The starting design is a 126-residue nanobody (VHH) directed at YusQ, a putative bacterial tautomerase. It has no well-defined way of sitting on the target, so there are no dependable contacts to describe yet. All structures and binding changes here are computational predictions, not experimental observations.

Target sequence: MPLTRIALRAGKPAEYRKALADGIQRSLVDTFNVPKDDMFMLITEHEPGNLIYDRHYLNIERSDDFVVIQLTVSNTRTLEQKKALYRRIVDELAESPGLRREDVFINLVEVEKENWSFGNGLCQYSRSSV

Starting nanobody: EVQLQASGGGLVQAGGSLRLSCAASGRRSRGRQRAWFRQAPGKEREFVTAIRWILGETSYTDSVKGRFTISRDNAKNTVYLEMNSLKPEDTAVYYCATRAGATLEELRDLDGFDYWGQGTQVTVSS

Folding the sequences together gives this model.
């Protein structure tokens, strides 16, 4: 189950933000074998002065459409699955909502399964055997 | 696979008006950017106008600013080009095109577009 944070410049319409979320979800489903209904996302909008980035880092040209995607996932995927995820996200978002591949910044944060509590103060992924 | 169908061309006198339509169909066509290019006899295909589909941002070549308007109809998956105050130099085949992902400036470059309509002839008589 992933937790997804999407940060972008304020002023994009709701349809644009929905397309970002949907494209990332499809990518997770297809490359990380995430169940289709496992969706937890936070979208934050930033005034220009609150989204600060190097427009040319590693010779990649970034525009005002720059988006940060931070994904927190359990540490159960291979490097090849991670590479496939990165490629799929940029391809999905280029088709809808039409985001340049250069404007997609992805950070993947891996955690142990025990680092999740989905509610009730319980560690649902822990084994309950004595 | 996106399919584009342009229509609405014709013969018109200078100062007249035409409305071009370009309907899109196919898998994932609805998020893609749309543009109009034109090609006059003996000339290279050139940028006319573009729209970032979901964002609604538009760009125009200088010679058509104030005379041409690009617009969209989401329900019909169709982009329009309203052409007013037409001049003989606007005579050309008009092509609609689509691409994934682009800034407004990148939409001026025809090399970025991967799907093209068949074109529709606009002829402006003096």

Residues are numbered sequentially along each chain, not by an antibody scheme. Each round makes one substitution in the template, meaning the best binder so far.

## Round 1: Gln33 to Asp

Changing Gln33 to Asp in CDR1 is predicted to be harmful. The substitution trades a neutral amide for a shorter, negatively charged side chain, but neither version docks convincingly, so contacts cannot explain the difference. The starting design remains the template.

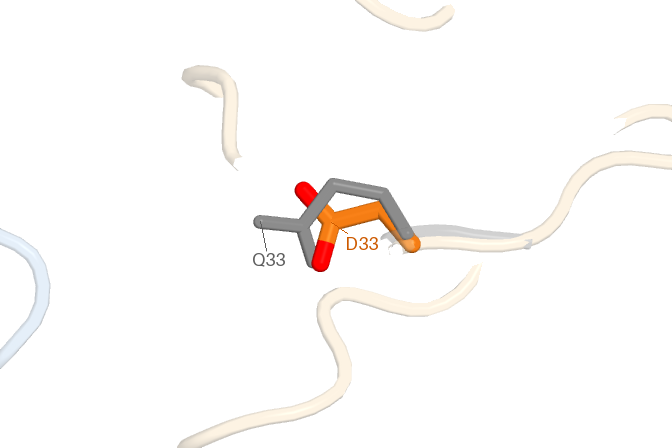
Gln33 to Asp, with the old binder laid onto the new pose, the old side chain gray and the new one orange; target residues, blue in the close-ups, are too distant to appear here. The close-ups each come from a single predicted structure, whose polar contacts are dashed; the description keeps to bonds found in a majority of the models.

## Round 2: Leu55 to Gln

With Leu55 to Gln in CDR2, the modelled interaction gets stronger. The nanobody now takes up a defined position, with Gln55 resting against target Tyr16. Glutamine can lie along an aromatic ring while offering a polar tip to water, which may suit this spot better than a wholly hydrophobic leucine. Gln55 is carried forward.

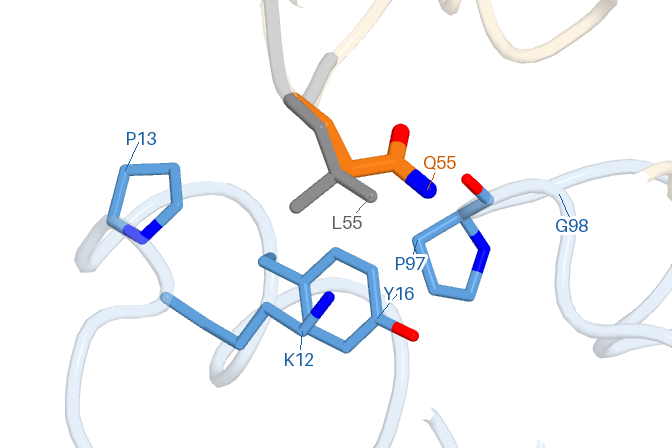
Leu55 to Gln, shown with target Lys12, Pro13, Tyr16, Pro97 and Gly98.

## Round 3: Arg28 to Tyr

Arg28 to Tyr, in CDR1, is predicted to be harmless but brings no gain. The arginine forms a salt bridge with target Glu92 while also sitting near the like charge of target Arg88. Tyrosine gives up both the attraction and the repulsion and leans on target Glu95 instead. These effects may roughly cancel, and the template keeps Arg28.

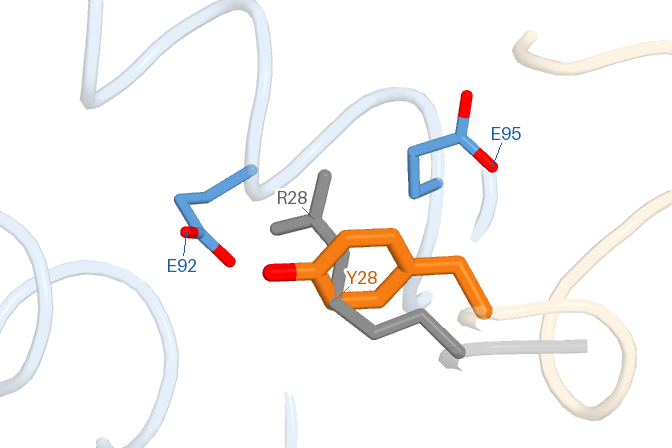
Arg28 to Tyr beside target Glu92 and Glu95.

## Round 4: Ile54 to His

Changing Ile54 to His in CDR2 is expected to reduce affinity sharply. Isoleucine nestles against target Glu15, Tyr16 and Pro97, whereas the histidine variant has no reliable placement. The tyrosine and proline rings offer a nonpolar surface, which probably suits a branched hydrocarbon much better than a flat, polar imidazole. Ile54 stays.

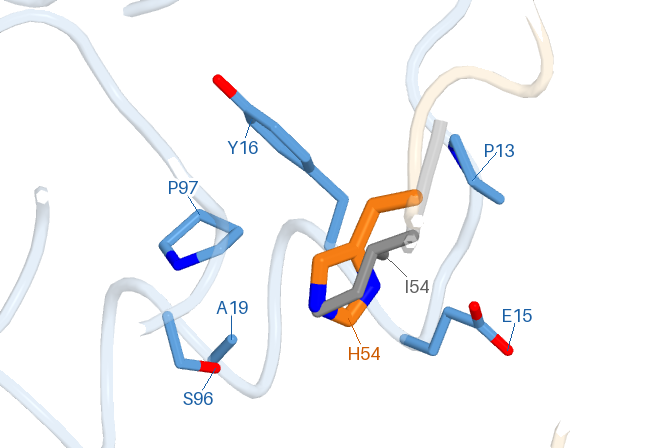
Ile54 to His among target Pro13, Glu15, Tyr16, Ala19, Ser96 and Pro97.

## Round 5: Ala100 to Ile

The CDR3 variant Ala100 to Ile is predicted to bind far more weakly. The binder's alanine lies against target Ala94 and Glu95, and with isoleucine the complex is no longer well defined. A larger hydrophobic group only helps if there is room for it, and here there may be space for little more than a methyl. The substitution is dropped.

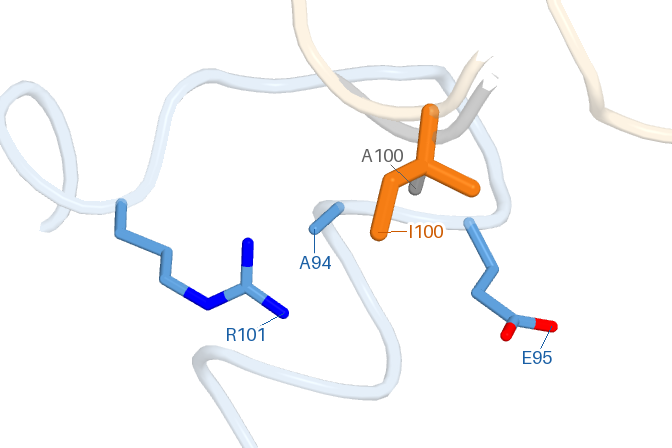
Binder Ala100 to Ile, with target Ala94, Glu95 and Arg101.

## Round 6: Ala102 to Val

Ala102 to Val, also in CDR3, is predicted to be very harmful. Alanine only grazes target Gly98 and Arg100, yet valine leaves the docking uncertain. Such light contacts do not explain so large a loss, although valine's branching next to the backbone could disturb the loop's shape or its approach to the target. The template retains Ala102.

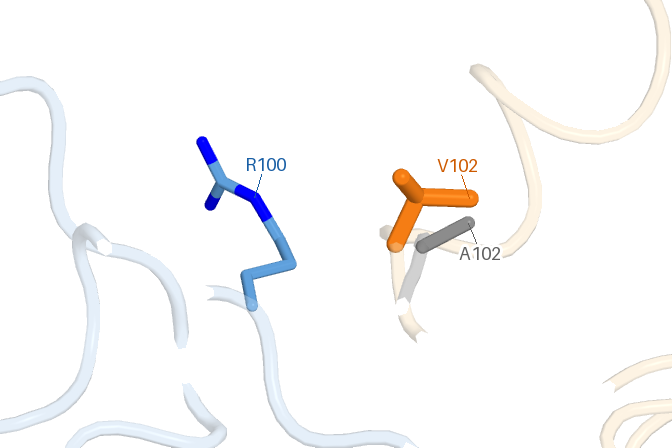
Binder Ala102 to Val near target Arg100.

## Round 7: Thr103 to Glu

On changing Thr103 to Glu in CDR3, the modelled interaction gets much weaker. Threonine sits against target Arg100, and although glutamate could in principle pair with that arginine, the variant finds no convincing binding mode. Its length may be a poor fit, and nearby acidic groups such as target Asp65 may repel it. Thr103 is kept.

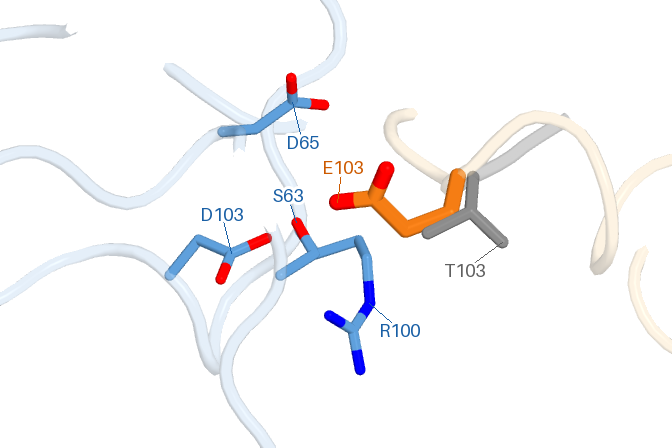
Binder Thr103 to Glu, with the variant laid onto the template's pose beside target Ser63, Asp65, Arg100 and Asp103.

## Round 8: Gly31 to Ser

Gly31 to Ser in CDR1 is expected to leave affinity about the same. Glycine brushes the target stretch from Glu95 to Gly98, while serine presses against target Ser96 and hydrogen bonds to it. Elsewhere, however, binder Gln33 loses its hydrogen bond to the backbone of target Gly98, and binder Arg72 loses its salt bridge with target Glu15. Those losses appear to offset the local gain, and Gly31 stays.

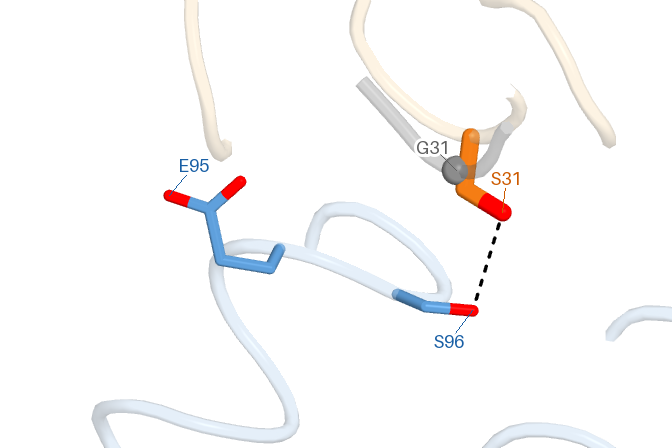
Gly31 to Ser alongside target Glu95 and Ser96.

## Round 9: Ala100 to Tyr

Changing binder Ala100 to Tyr is predicted to be strongly harmful. Alanine's fit against target Ala94 and Glu95 gives way to a complex with no dependable arrangement. An aliphatic and an aromatic replacement now have the same effect, which points to size as the likely problem. The template is unchanged.

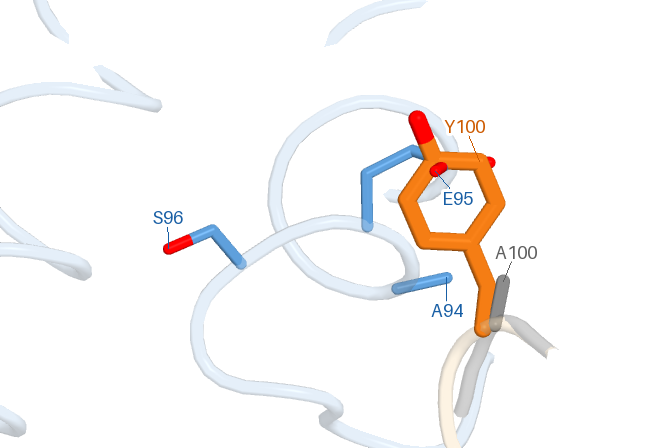
Binder Ala100 to Tyr, with the variant overlaid on the template's pose near target Ala94, Glu95 and Ser96.

## Round 10: Thr103 to Val

With Thr103 to Val, the nanobody is predicted to bind much more weakly. Threonine contacts target Arg100, but the valine variant cannot be placed with confidence. The two side chains have nearly the same shape, with a methyl standing in for a hydroxyl. That suggests the hydroxyl matters, perhaps for solvation or loop shape, although it shows no hydrogen bond to the target. Thr103 remains.

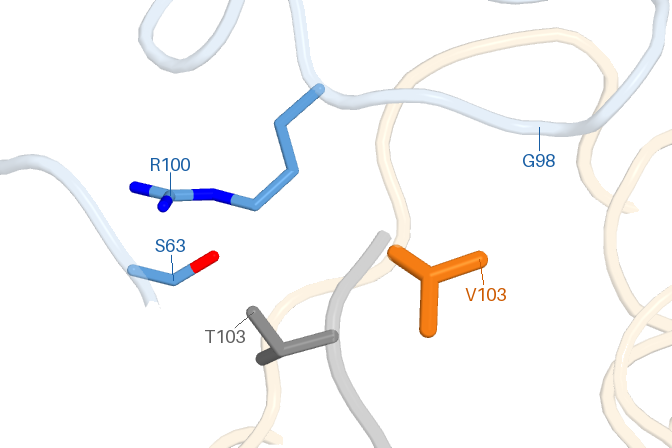
Binder Thr103 to Val, with the variant superimposed on the template's pose next to target Ser63, Gly98 and Arg100.

## Round 11: Arg32 to Ser

Arg32 to Ser in CDR1 is expected to reduce affinity greatly. Arg32 holds target Glu95 through both a salt bridge and a hydrogen bond between their backbones, and with serine the nanobody loses its defined position. Serine could still make the backbone bond, so the missing charge and reach are the likelier cause. The arginine is retained.

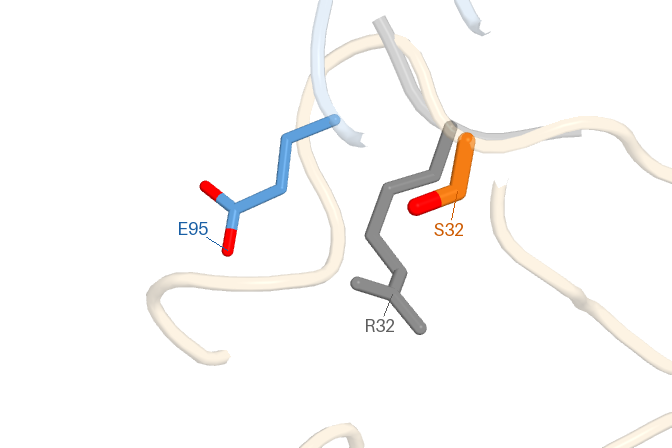
Arg32 to Ser, with target Glu95.

## Round 12: Arg32 to Tyr

For Arg32 to Tyr, the modelled interaction gets far weaker. The grip on target Glu95 is again replaced by uncertain docking. Tyrosine is large and can donate a hydrogen bond, yet it fares much as serine does, which supports the idea that this position needs a positive charge. Arg32 stays in the template.

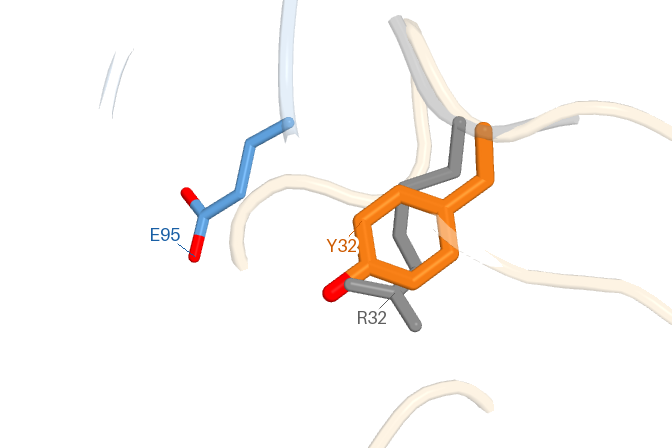
Arg32 to Tyr next to target Glu95.

## Round 13: Ser29 to Gly

Ser29 to Gly in CDR1 is predicted to be helpful. Serine has no consistent contact with the target, whereas the glycine backbone hydrogen bonds to target Glu95. That same glutamate gains a salt bridge with binder Arg28 and a backbone-to-backbone hydrogen bond with binder Gly31, although it loses its contact with binder Ala100.

Glycine allows backbone angles that are unfavorable for other residues, so it plausibly lets CDR1 settle more closely around the glutamate. Gly29 joins Gln55 in the template.

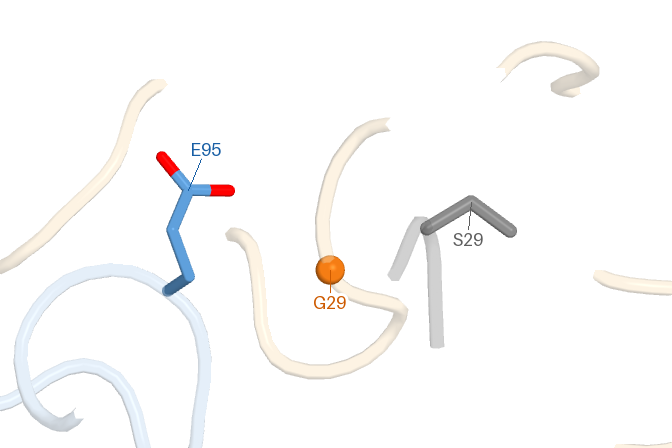
Ser29 to Gly, shown with target Glu95.

## Round 14: Thr103 to Ser

Changing binder Thr103 to Ser is predicted to be harmless, with no clear benefit. In the current template, threonine only skims target Ser63, Asp65 and Arg100. Serine keeps a light touch on that arginine, while binder Glu106 stops packing against it. Set beside glutamate and valine, both tested on the previous template, this suggests that a small side chain with a hydroxyl is what counts. Thr103 is kept.

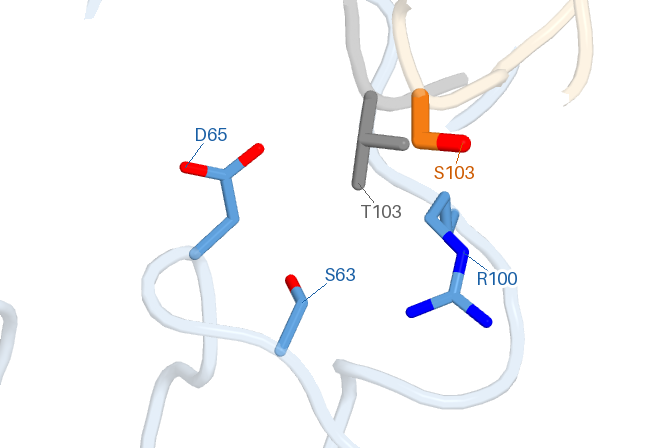
Binder Thr103 to Ser near target Ser63, Asp65 and Arg100.

## Round 15: Ile54 to Thr

The Ile54 to Thr variant is predicted to bind more weakly. Threonine still meets target Glu15, Tyr16 and Pro97, and even adds a hydrogen bond to the proline's backbone. That bond apparently does not repay the lost hydrophobic surface. The penalty is milder than with histidine, perhaps because threonine preserves the branched shape. Ile54 remains.

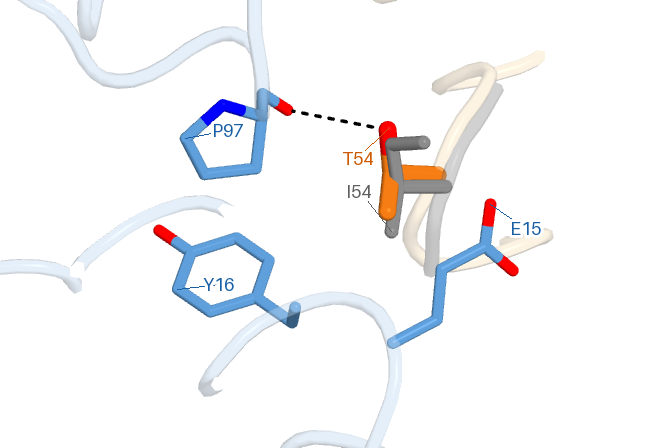
Ile54 to Thr against target Glu15, Tyr16 and Pro97.

## Round 16: Gln55 to Asp

Gln55 to Asp is expected to reduce affinity by a wide margin. Glutamine lies on target Tyr16, while the aspartate variant has no settled position. Aspartate may be too short to cover the ring, and its charge may be unwelcome near target Glu15. Polarity alone therefore seems not to explain glutamine's advantage over leucine. Gln55 stays.

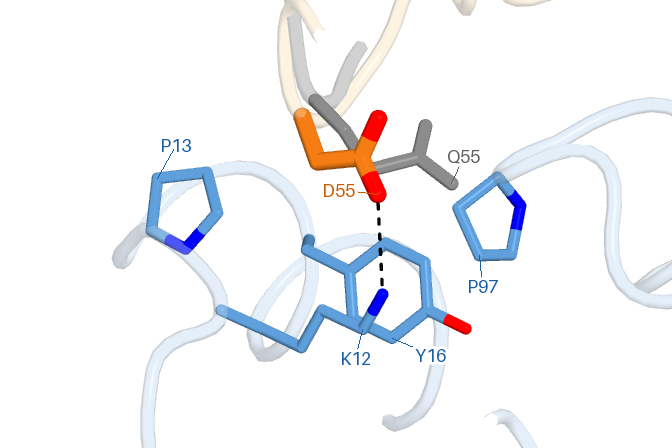
Gln55 to Asp, with target Lys12, Pro13, Tyr16 and Pro97.

## Round 17: Gln33 to His

With Gln33 to His, the nanobody is predicted to bind more tightly. Histidine preserves glutamine's hydrogen bond to the backbone of target Gly98 and also packs against that residue. Glycine leaves its backbone exposed, so a flat ring that can both hydrogen bond and lie close is probably a good match. Aspartate, tried in the starting design, offers neither a ring nor a side-chain donor. His33 is carried forward.

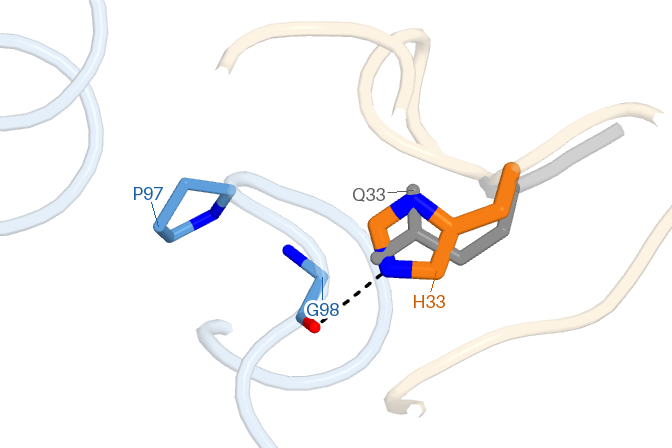
Gln33 to His beside target Pro97 and Gly98.

## The resulting design

The best design combines Ser29 to Gly, Gln33 to His and Leu55 to Gln. It is predicted to bind far more tightly than the start, though its interface is modelled with only moderate confidence.

Final nanobody: EVQLQASGGGLVQAGGSLRLSCAASGRRGRGRHRAWFRQAPGKEREFVTAIRWIQGETSYTDSVKGRFTISRDNAKNTVYLEMNSLKPEDTAVYYCATRAGATLEELRDLDGFDYWGQGTQVTVSS

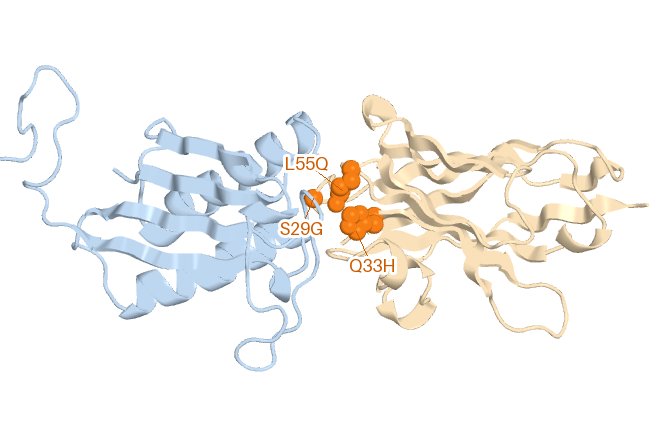
The whole final complex, with the target pale blue, the binder pale orange and the side chains that differ from the start as orange spheres.

## What this target wants from a binder

The predictions favor a binder that follows the exposed backbone from target Ala94 to Gly98, where a helix runs into a loop. Binder Gly31 and Arg32 make backbone hydrogen bonds with target Glu95, binder Gly101 with target Ala94, and binder Ala102 with target Gly98. Salt bridges surround these, linking binder Arg32, Arg52, Arg72 and Glu106 to target Glu95, Asp65, Glu15 and Arg100, respectively. Of those bridging residues only Arg32 is tested, and Arg52 also lies near the like charge of target Lys12.

In the binder's CDR1, the predictions favor a flexible glycine at 29, a long positive side chain at 32 and a hydrogen-bonding ring at 33. Gly29's own hydrogen bond is not among the final contacts, so its value may lie mainly in loop shape. In CDR2, they favor hydrophobic Ile54 and neutral, polar Gln55 over target Tyr16. In CDR3, they favor alanine at 100 and 102 and threonine or serine at 103. Binder positions 28 and 31 tolerate tyrosine and serine, respectively, without gain.

By the same predictions, avoid adding bulk at binder positions 100 and 102, removing the charge at 32, making 54 polar, losing the hydroxyl at 103, or placing an acidic side chain at 33, 55 or 103.